# Substitutions in a minibinder against a Burkholderia ankyrin repeat protein

The binder covered a surface of several helices and their connecting loops, where aliphatic and tryptophan side chains lay among charged ones. This surface belonged to the target, an ankyrin repeat domain-containing protein from an unclassified Burkholderia.

Target sequence: LRARRRRRRAAHSDAASDARRIQMRHPELPGALPDERLRLLPDAAAWGSGDAVKVMVELGWPIAARGGDWDASALNHAVFRGDADLLAFLFAHGANWRDMHGFGSDALGTLSWASVNEPEHVGASDWEACARVLLAHGVPQAARDPSNPDGVLIDGRAMRFSEAVTDVLLGIDGGPTASI

Starting binder, 69 residues: MSEKLKRIRKAIDKVFEIFEEEVLELAEEYVEKKENGENTEEALEEFKKEKEQLKKDFIQAIVNIVRSA

Computed backbone of the complex, before any changes:
Amino acid sequence: LRARRRRRRAAHSDAASDARRIQMRHPELPGALPDERLRLLPDAAAWGSGDAVKVMVELGWPIAARGGDWDASALNHAVFRGDADLLAFLFAHGANWRDMHGFGSDALGTLSWASVNEPEHVGASDWEACARVLLAHGVPQAARDPSNPDGVLIDGRAMRFSEAVTDVLLGIDGGPTASI
Amino acid sequence: MSEKLKRIRKAIDKVFEIFEEEVLELAEEYVEKKENGENTEEALEEFKKEKEQLKKDFIQAIVNIVRSA
């Protein structure tokens, strides 16, 4: 942490309460208090700090808290980054793939956008693996969209994904064959 | 809760106290600039950027605590 020159506040007043009082007088300041603490979990997920996310979950942070630039839960940030290991961890701790994010969709919407646009992150992204984890945790099987050969019907929605993710969601990705 | 998790929790609580103090200092810096007649839009953008950097620093501190435990 970077040192500051300011003095410590009086013992009968805490920093969160004082910041709230400032915010009431200056409403243009982003509302971050008193629960900025809760947003650290989804923010850590957004920034790819999976170890911090896992510890916060183990310590009882609310897993569905929303944060980051697009107001999303850690589950949606994991899908966006292609982080299947974190995604699986979150499911093991009760995350819900239907959690809505700030763009008004869920993990399928996140996977659709990320698999097509392939946003760059530090570390590897694996949206095919994320698709497999989602299917294992309640996302329904996709079917081809008869009215749009580039898309699928999934969860009652017409959606588009990358070719590789589409193959996974359709169950035709050519992984280890059932011939074994 | 294990003794290791209890130590991690205490260290994280300490980091949160520091984080809250740092956010307050940023808010006070913003108010000072605004009351001194500086460009409020620029001051607000500085506040937002510094706060996001504080969040990154605190998440890194949590990662360091976990890895050192």
């Amino acid at each position: 942490l970077r040192a500051r020159r300011r003095r410590r506040r009086a013992a009968h007043s805490d920093a969160a309460s004082d910041a709230r009082r400032i915010q009431m007088r200056h409403p243009e300041l982003p509302g971050a208090l008193p629960d900025e603490r809760l947003r650290l979990l989804p923010d850590a997920a957004a920034w790819g700090s999976g170890d911090a996310v896992k510890v916060m979950v183990e310590l009882g942070w609310p897993i569905a808290a929303r944060g980051g630039d697009w107001d999303a839960s850690a589950l949606n940030h994991a899908v966006f980054r292609g982080d299947a290991d974190l995604l699986a961890f979150l499911f093991a701790h009760g995350a819900n793939w239907r959690d809505m994010h700030g763009f008004g969709s869920d993990a399928l919407g996140t996977l659709s956008w990320a698999s097509v646009n392939e946003p760059e992150h530090v570390g590897a992204s694996d949206w095919e693996a994320c698709a497999r984890v989602l299917l294992a945790h309640g996302v329904p099987q996709a079917a081809r969209d008869p009215s749009n050969p580039d898309g699928v019907l999934i969860d009652g929605r017409a959606m588009r994904f990358s070719e590789a993710v589409t193959d996974v969601l359709l169950g035709i990705d050519g992984g280890p064959t059932a011939s074994i | 809760m294990s003794e290791k998790l209890k130590r991690i929790r205490k260290a994280i609580d300490k980091v949160f106290e520091i984080f809250e103090e740092e956010v307050l200092e940023l808010a006070e810096e913003y108010v000072e600039k605004k009351e001194n007649g500086e460009n409020t839009e620029e001051a607000l953008e500085e506040f937002k950027k510094e706060k996001e950097q504080l969040k990154k620093d605190f998440i890194q501190a949590i990662v360091n605590i976990v890895r050192s435990a």

The binder's two helices both met the target, extending from the loop around target H26 to P30, past L40 and W47, to V55, L59 and W61. All structures were predicted, and the effect of each substitution was deduced from computation rather than measured. Each trial was built on and compared with the reference, the best design up to that point.

## 1. I18F

I18F ranked level with the starting design, which remained the reference. This helix 1 position made no consistent contact with the target as either isoleucine or phenylalanine, so the ring probably had nothing to bury itself against.

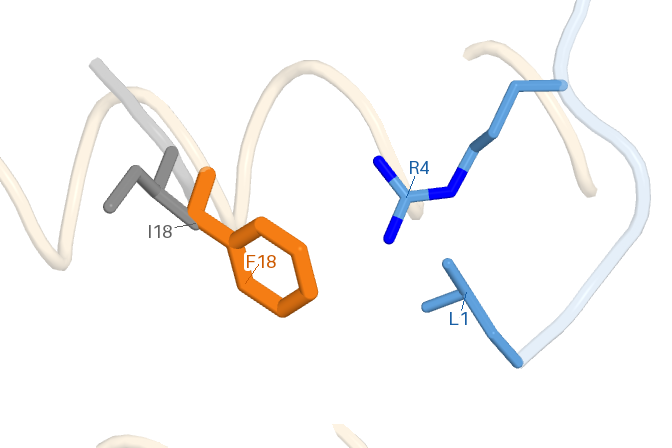
I18F is shown with the old side chain in gray, the new one in orange, and target L1 and R4 in blue. Throughout, dashed lines are the polar contacts of just the one model drawn; the text follows the consensus of the predictions, so the two can differ.

## 2. L24A

L24A left the ranking essentially unchanged and was not kept. The leucine, in helix 1, had rested against target R9, A15, D18 and A19, whereas alanine only grazed A15 and I22. The lost packing apparently contributed little.

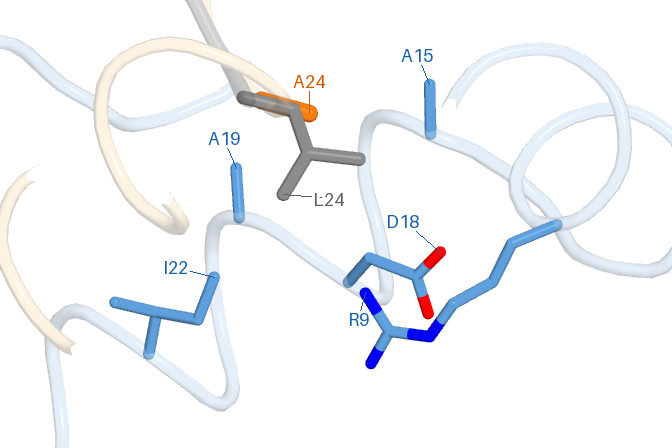
L24A is shown with target R9, A15, D18, A19 and I22.

## 3. V23M

V23M ranked far higher and became the reference. Both valine and methionine made only marginal contact from helix 1 to target L33, so the local contacts did not explain the gain. Elsewhere, binder Y30 met target H26 and binder F58 met target W61, while binder V63 left target A52. The longer side chain may have altered how the helices sat on the target.

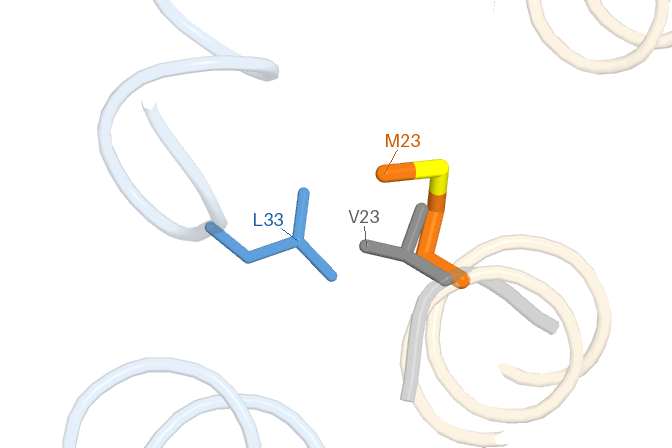
V23M is shown beside target L33.

## 4. T40K+K56L+I59F

With T40K+K56L+I59F, all in helix 2, the design ranked higher, and the set was carried forward. Binder K40 reached target E28, which threonine had not, and binder L56 took over the lysine's contact with target W47. The new F59 retained the isoleucine's contacts with target L40 and A44, lost W47, and added D43, S49, A52 and M56. Its ring plausibly filled this largely nonpolar patch more completely, although no substitution was tested separately.

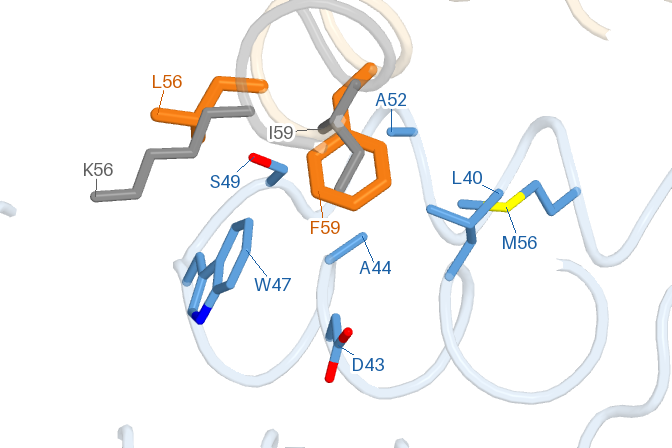
I59F and K56L are shown with target L40, D43, A44, W47, S49, A52 and M56.

## 5. E52R

E52R ranked higher and was adopted. Glutamate and arginine both lay against target W47 from helix 2, so no new partner at this position accounted for the gain. Arginine may have suited the aromatic ring better, or its positive charge may have complemented a region containing target D43.

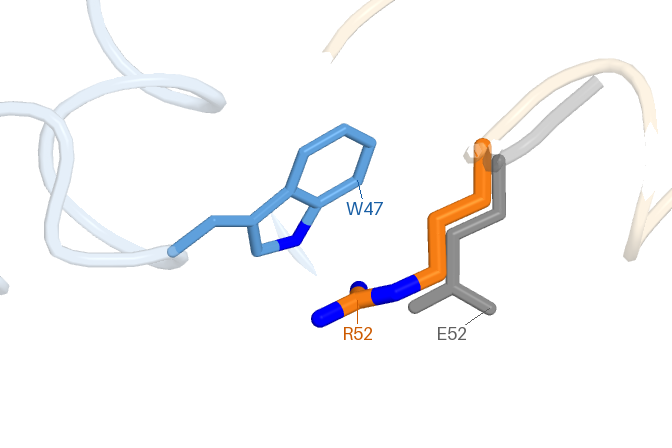
E52R is shown beside target W47.

## 6. E20L

The ranking held steady with E20L, and the reference was retained. In helix 1, glutamate had skimmed target A15 and A16, while leucine settled against target L33. This added hydrophobic contact brought no evident benefit.

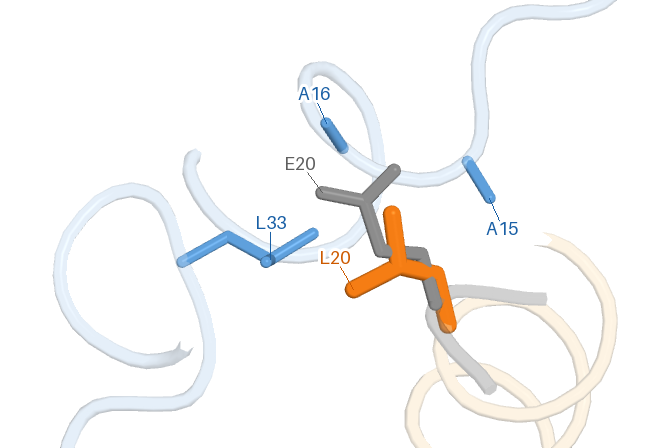
E20L is shown with target A15, A16 and L33.

## 7. I18V

I18V ranked alongside the reference and was dropped. Valine, like isoleucine and phenylalanine before it, formed no lasting contact with the target, suggesting that side-chain size mattered little here.

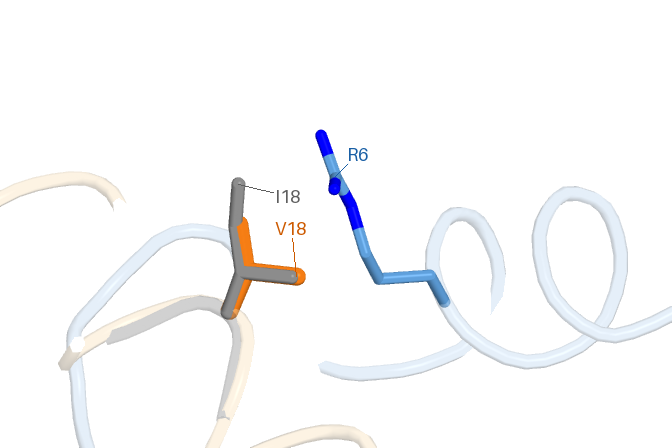
I18V is shown with target R6.

## 8. I8V+I12V+F16Y+K48L

I8V+I12V+F16Y+K48L ranked higher and replaced the reference. In helix 1, V8 gained contact with target L59, and V12 preserved an existing one. Binder Y16 kept the ring's contacts with target R37, L40 and W61 and added a hydrogen bond to the R37 backbone, which a phenylalanine side chain cannot make. In helix 2, L48 lay against target P30 as lysine had. The hydrogen bond and a nonpolar partner for the proline were both plausible contributors, but their effects could not be separated.

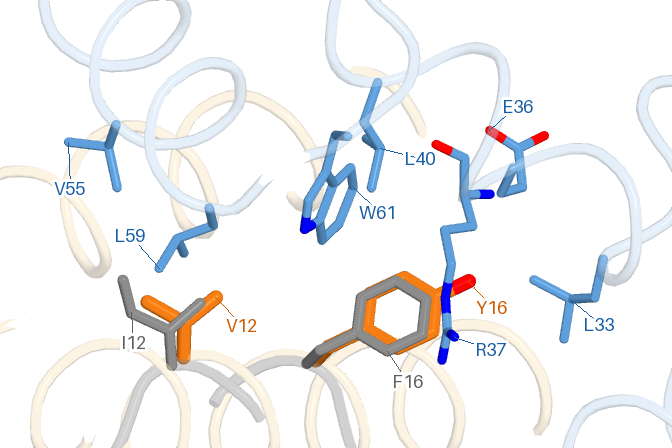
F16Y and I12V are shown with target residues including R37, L40, L59 and W61.

## 9. A27M+F47Y+S68A

A27M+F47Y+S68A ranked neither higher nor lower and was set aside. Methionine extended the reach of helix 1 position 27 from target I22 to A19 and L29 as well. In helix 2, Y47 kept target L29 but lost P30, while loop position 68 stayed out of the interface. These changes may have been minor or may have offset one another.

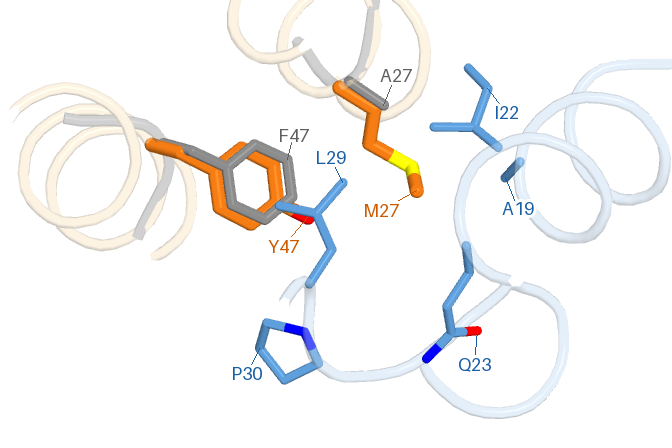
A27M and F47Y are shown with target A19, I22, Q23, L29 and P30.

## 10. E20L+K33R+F47Y

No appreciable change in rank followed E20L+K33R+F47Y, so the reference stood. Binder position 20 made only glancing contacts before and after, and position 33 had no regular partner. Binder Y47 again held target L29 without P30, which suggested that this proline contact was dispensable.

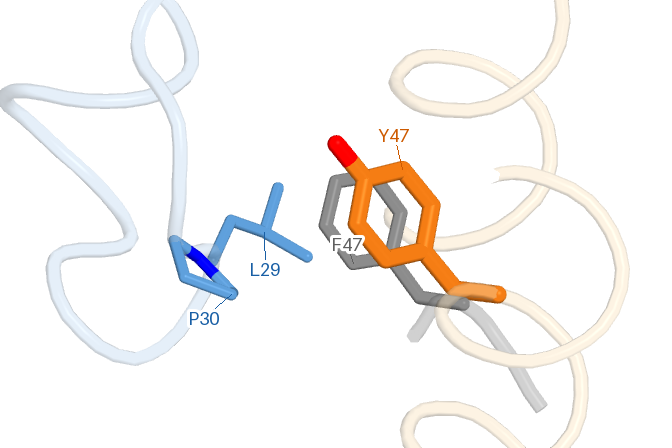
F47Y is shown with target L29 and P30.

## 11. L24A+K34V+F47Y+E50D

L24A+K34V+F47Y+E50D ranked about the same as the reference and was not retained. Binder A24 gave up target A15, D18 and A19. Binder V34 still touched target H26 but lost the lysine's hydrogen bond to it and salt bridge to target E28. Binder K40 formed a bridge to that glutamate instead, possibly compensating. This time binder Y47 kept both target L29 and P30, and position 50 remained unengaged.

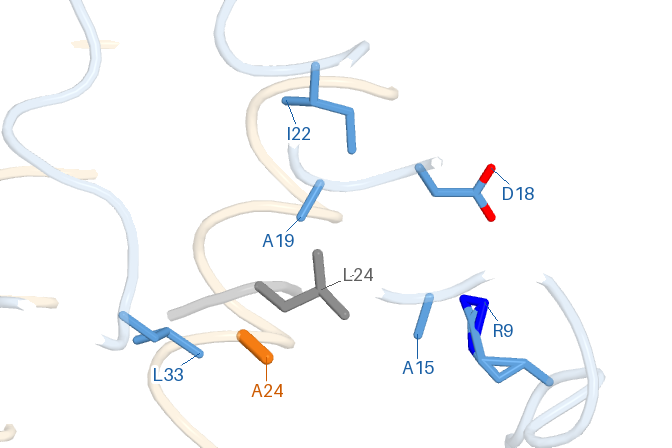
L24A is shown with target residues including A15, D18, A19 and I22.

## 12. E25I+F58L+R67S

E25I+F58L+R67S ranked far lower and was discarded. In helix 2, F58 had spanned target L40 and W61, but leucine reached only L40, and S67 lost the arginine's salt bridge to target D51. Binder I25 merely brushed target R5 and R6, where glutamate had made no regular contact. Binder Y16 also lost target W61, although V12 gained it, and binder F19 and K55 lost target L40. A loosened hydrophobic cluster, the missing salt bridge, or both could have caused the fall.

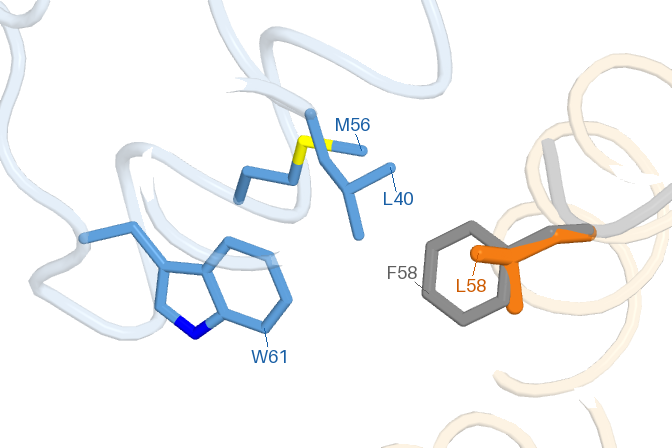
F58L is shown with target L40, M56 and W61.

## 13. E21T+E25R+A27S+E28Q

The helix 1 set E21T+E25R+A27S+E28Q ranked on a par with the reference and went no further. Binder S27 touched target I22 as alanine had, positions 21 and 28 kept faint contacts with target A15 and I22 respectively, and position 25 still had no partner. This edge of the interface appeared tolerant of changes in charge.

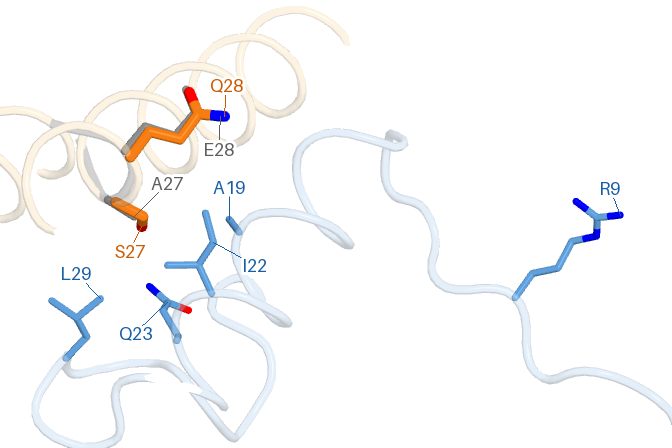
A27S and E28Q are shown with target R9, A19, I22, Q23 and L29.

## 14. K51Y

K51Y did not shift the ranking appreciably, and lysine was retained. From helix 2, it had formed a hydrogen bond to the target P30 backbone and a salt bridge to target E36. Tyrosine instead leaned on P30 and hydrogen-bonded to E36. Binder K55 lost its own bridge to E36, while binder Y16 bonded to the E36 backbone and binder E50 paired with target R2. The exchange seemed roughly even.

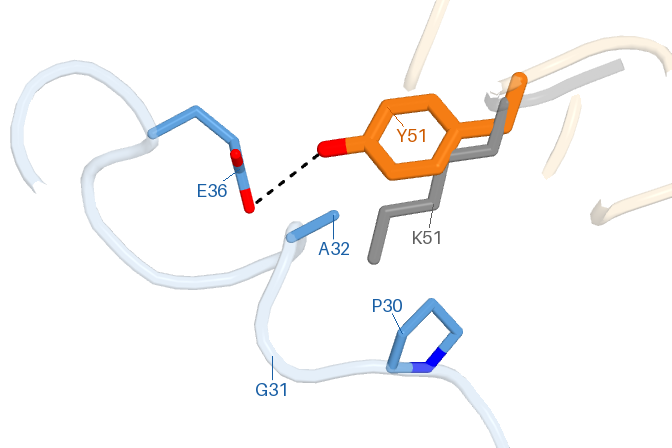
K51Y is shown with target P30, G31, A32 and E36.

## 15. A27M+E29D+K51Y

A27M+E29D+K51Y roughly matched the reference in rank and was not adopted. Binder M27 added target A19, Q23 and L29 to its contact with I22, and binder D29 came just within reach of target R4. Binder Y51 lay over target P30 and G31 and hydrogen-bonded to E36, which again lost its salt bridges to binder positions 51 and 55. Broader packing was not enough to lift this design.

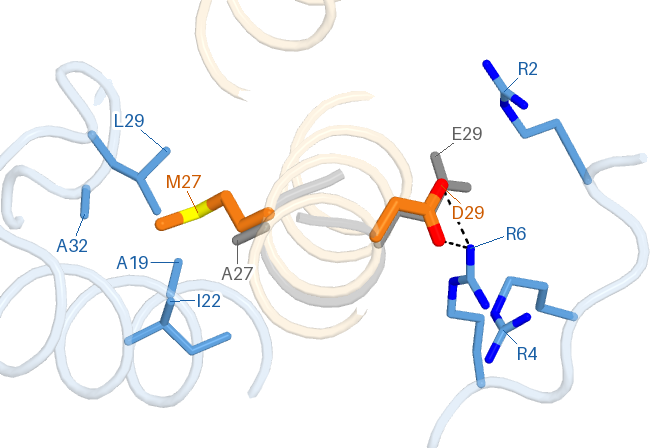
A27M and E29D are shown with target residues including R4, A19, I22 and L29.

## 16. E20L+M23I+E29D

With E20L+M23I+E29D the rank was much the same, leaving the reference in place. Binder M23 sat against target L33 in this reference, whereas isoleucine scarcely reached it. Binder L20 and D29 made only fleeting contacts. Methionine itself thus appeared unnecessary in this background, despite its earlier large advantage over the smaller valine.

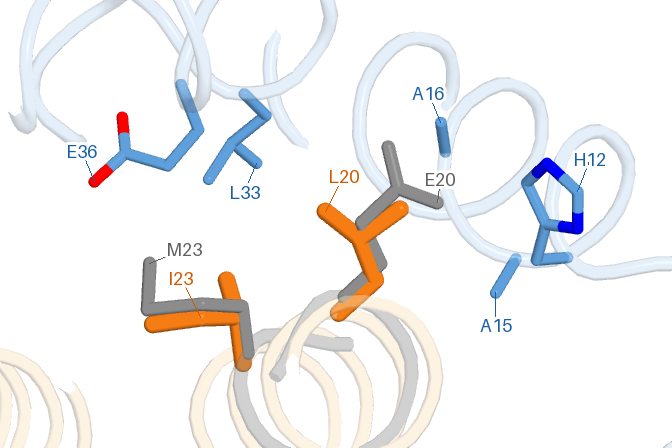
E20L and M23I are shown with target H12, A15, A16, L33 and E36.

## 17. V12Y+E50Q+K55H+D57E

The design carrying V12Y+E50Q+K55H+D57E ranked far lower and was rejected. Binder K55 had formed salt bridges to target E36 and D43 while lying along L40 and W47. Histidine, shorter and mostly uncharged, retained only W47, and binder K51 also lost its bridge to E36. Binder Y12 added target W61 to its L59 contact, perhaps displacing binder Y16, which lost both W61 and its hydrogen bond to target R37. Positions 50 and 57 stayed clear of the target, making K55H and V12Y the likelier causes, though neither was isolated.

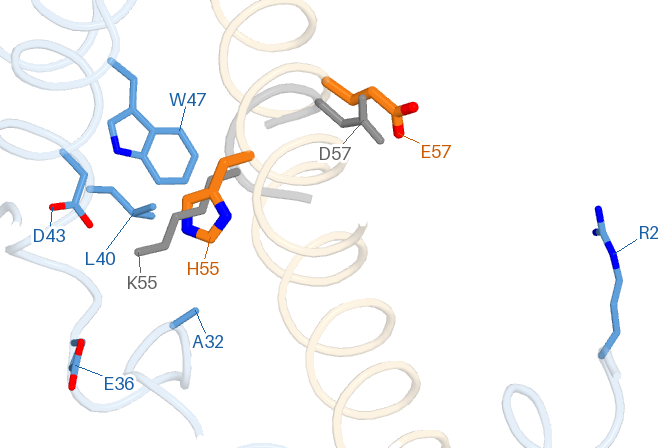
K55H and D57E are shown with target residues including E36, L40, D43 and W47.

## The final design and the target's preferences

The best design came from trial 8 and ranked far higher than the start, with a confidently predicted interface. It carried I8V+I12V+F16Y+V23M+T40K+K48L+E52R+K56L+I59F.

Final sequence: MSEKLKRVRKAVDKVYEIFEEEMLELAEEYVEKKENGENKEEALEEFLKEKRQLKLDFFQAIVNIVRSA

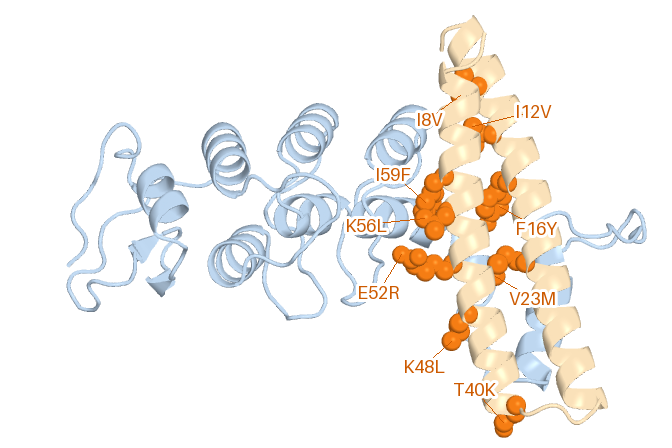
The final complex is shown with the target in pale blue, the binder in pale orange, and side chains that differ from the start as orange spheres.

The predictions favored aromatic side chains at binder positions 16, 58 and 59, around target L40, M56 and W61, with small aliphatic ones at 8 and 12 against target L59. They also favored positive charge facing the target's acids, with binder K55 between E36 and D43 and binder R67 beside D51. These preferences rested on combined substitutions. The individually supported gains were arginine at 52, beside target W47, and methionine over valine at 23, near target L33, where isoleucine also seemed acceptable.

Changes at binder positions 18, 20, 24, 27, 47 and 51 offered no predicted advantage. The combinations to avoid were those that disturbed the aromatic packing around target L40 and W61 while removing salt bridges to target E36, D43 or D51.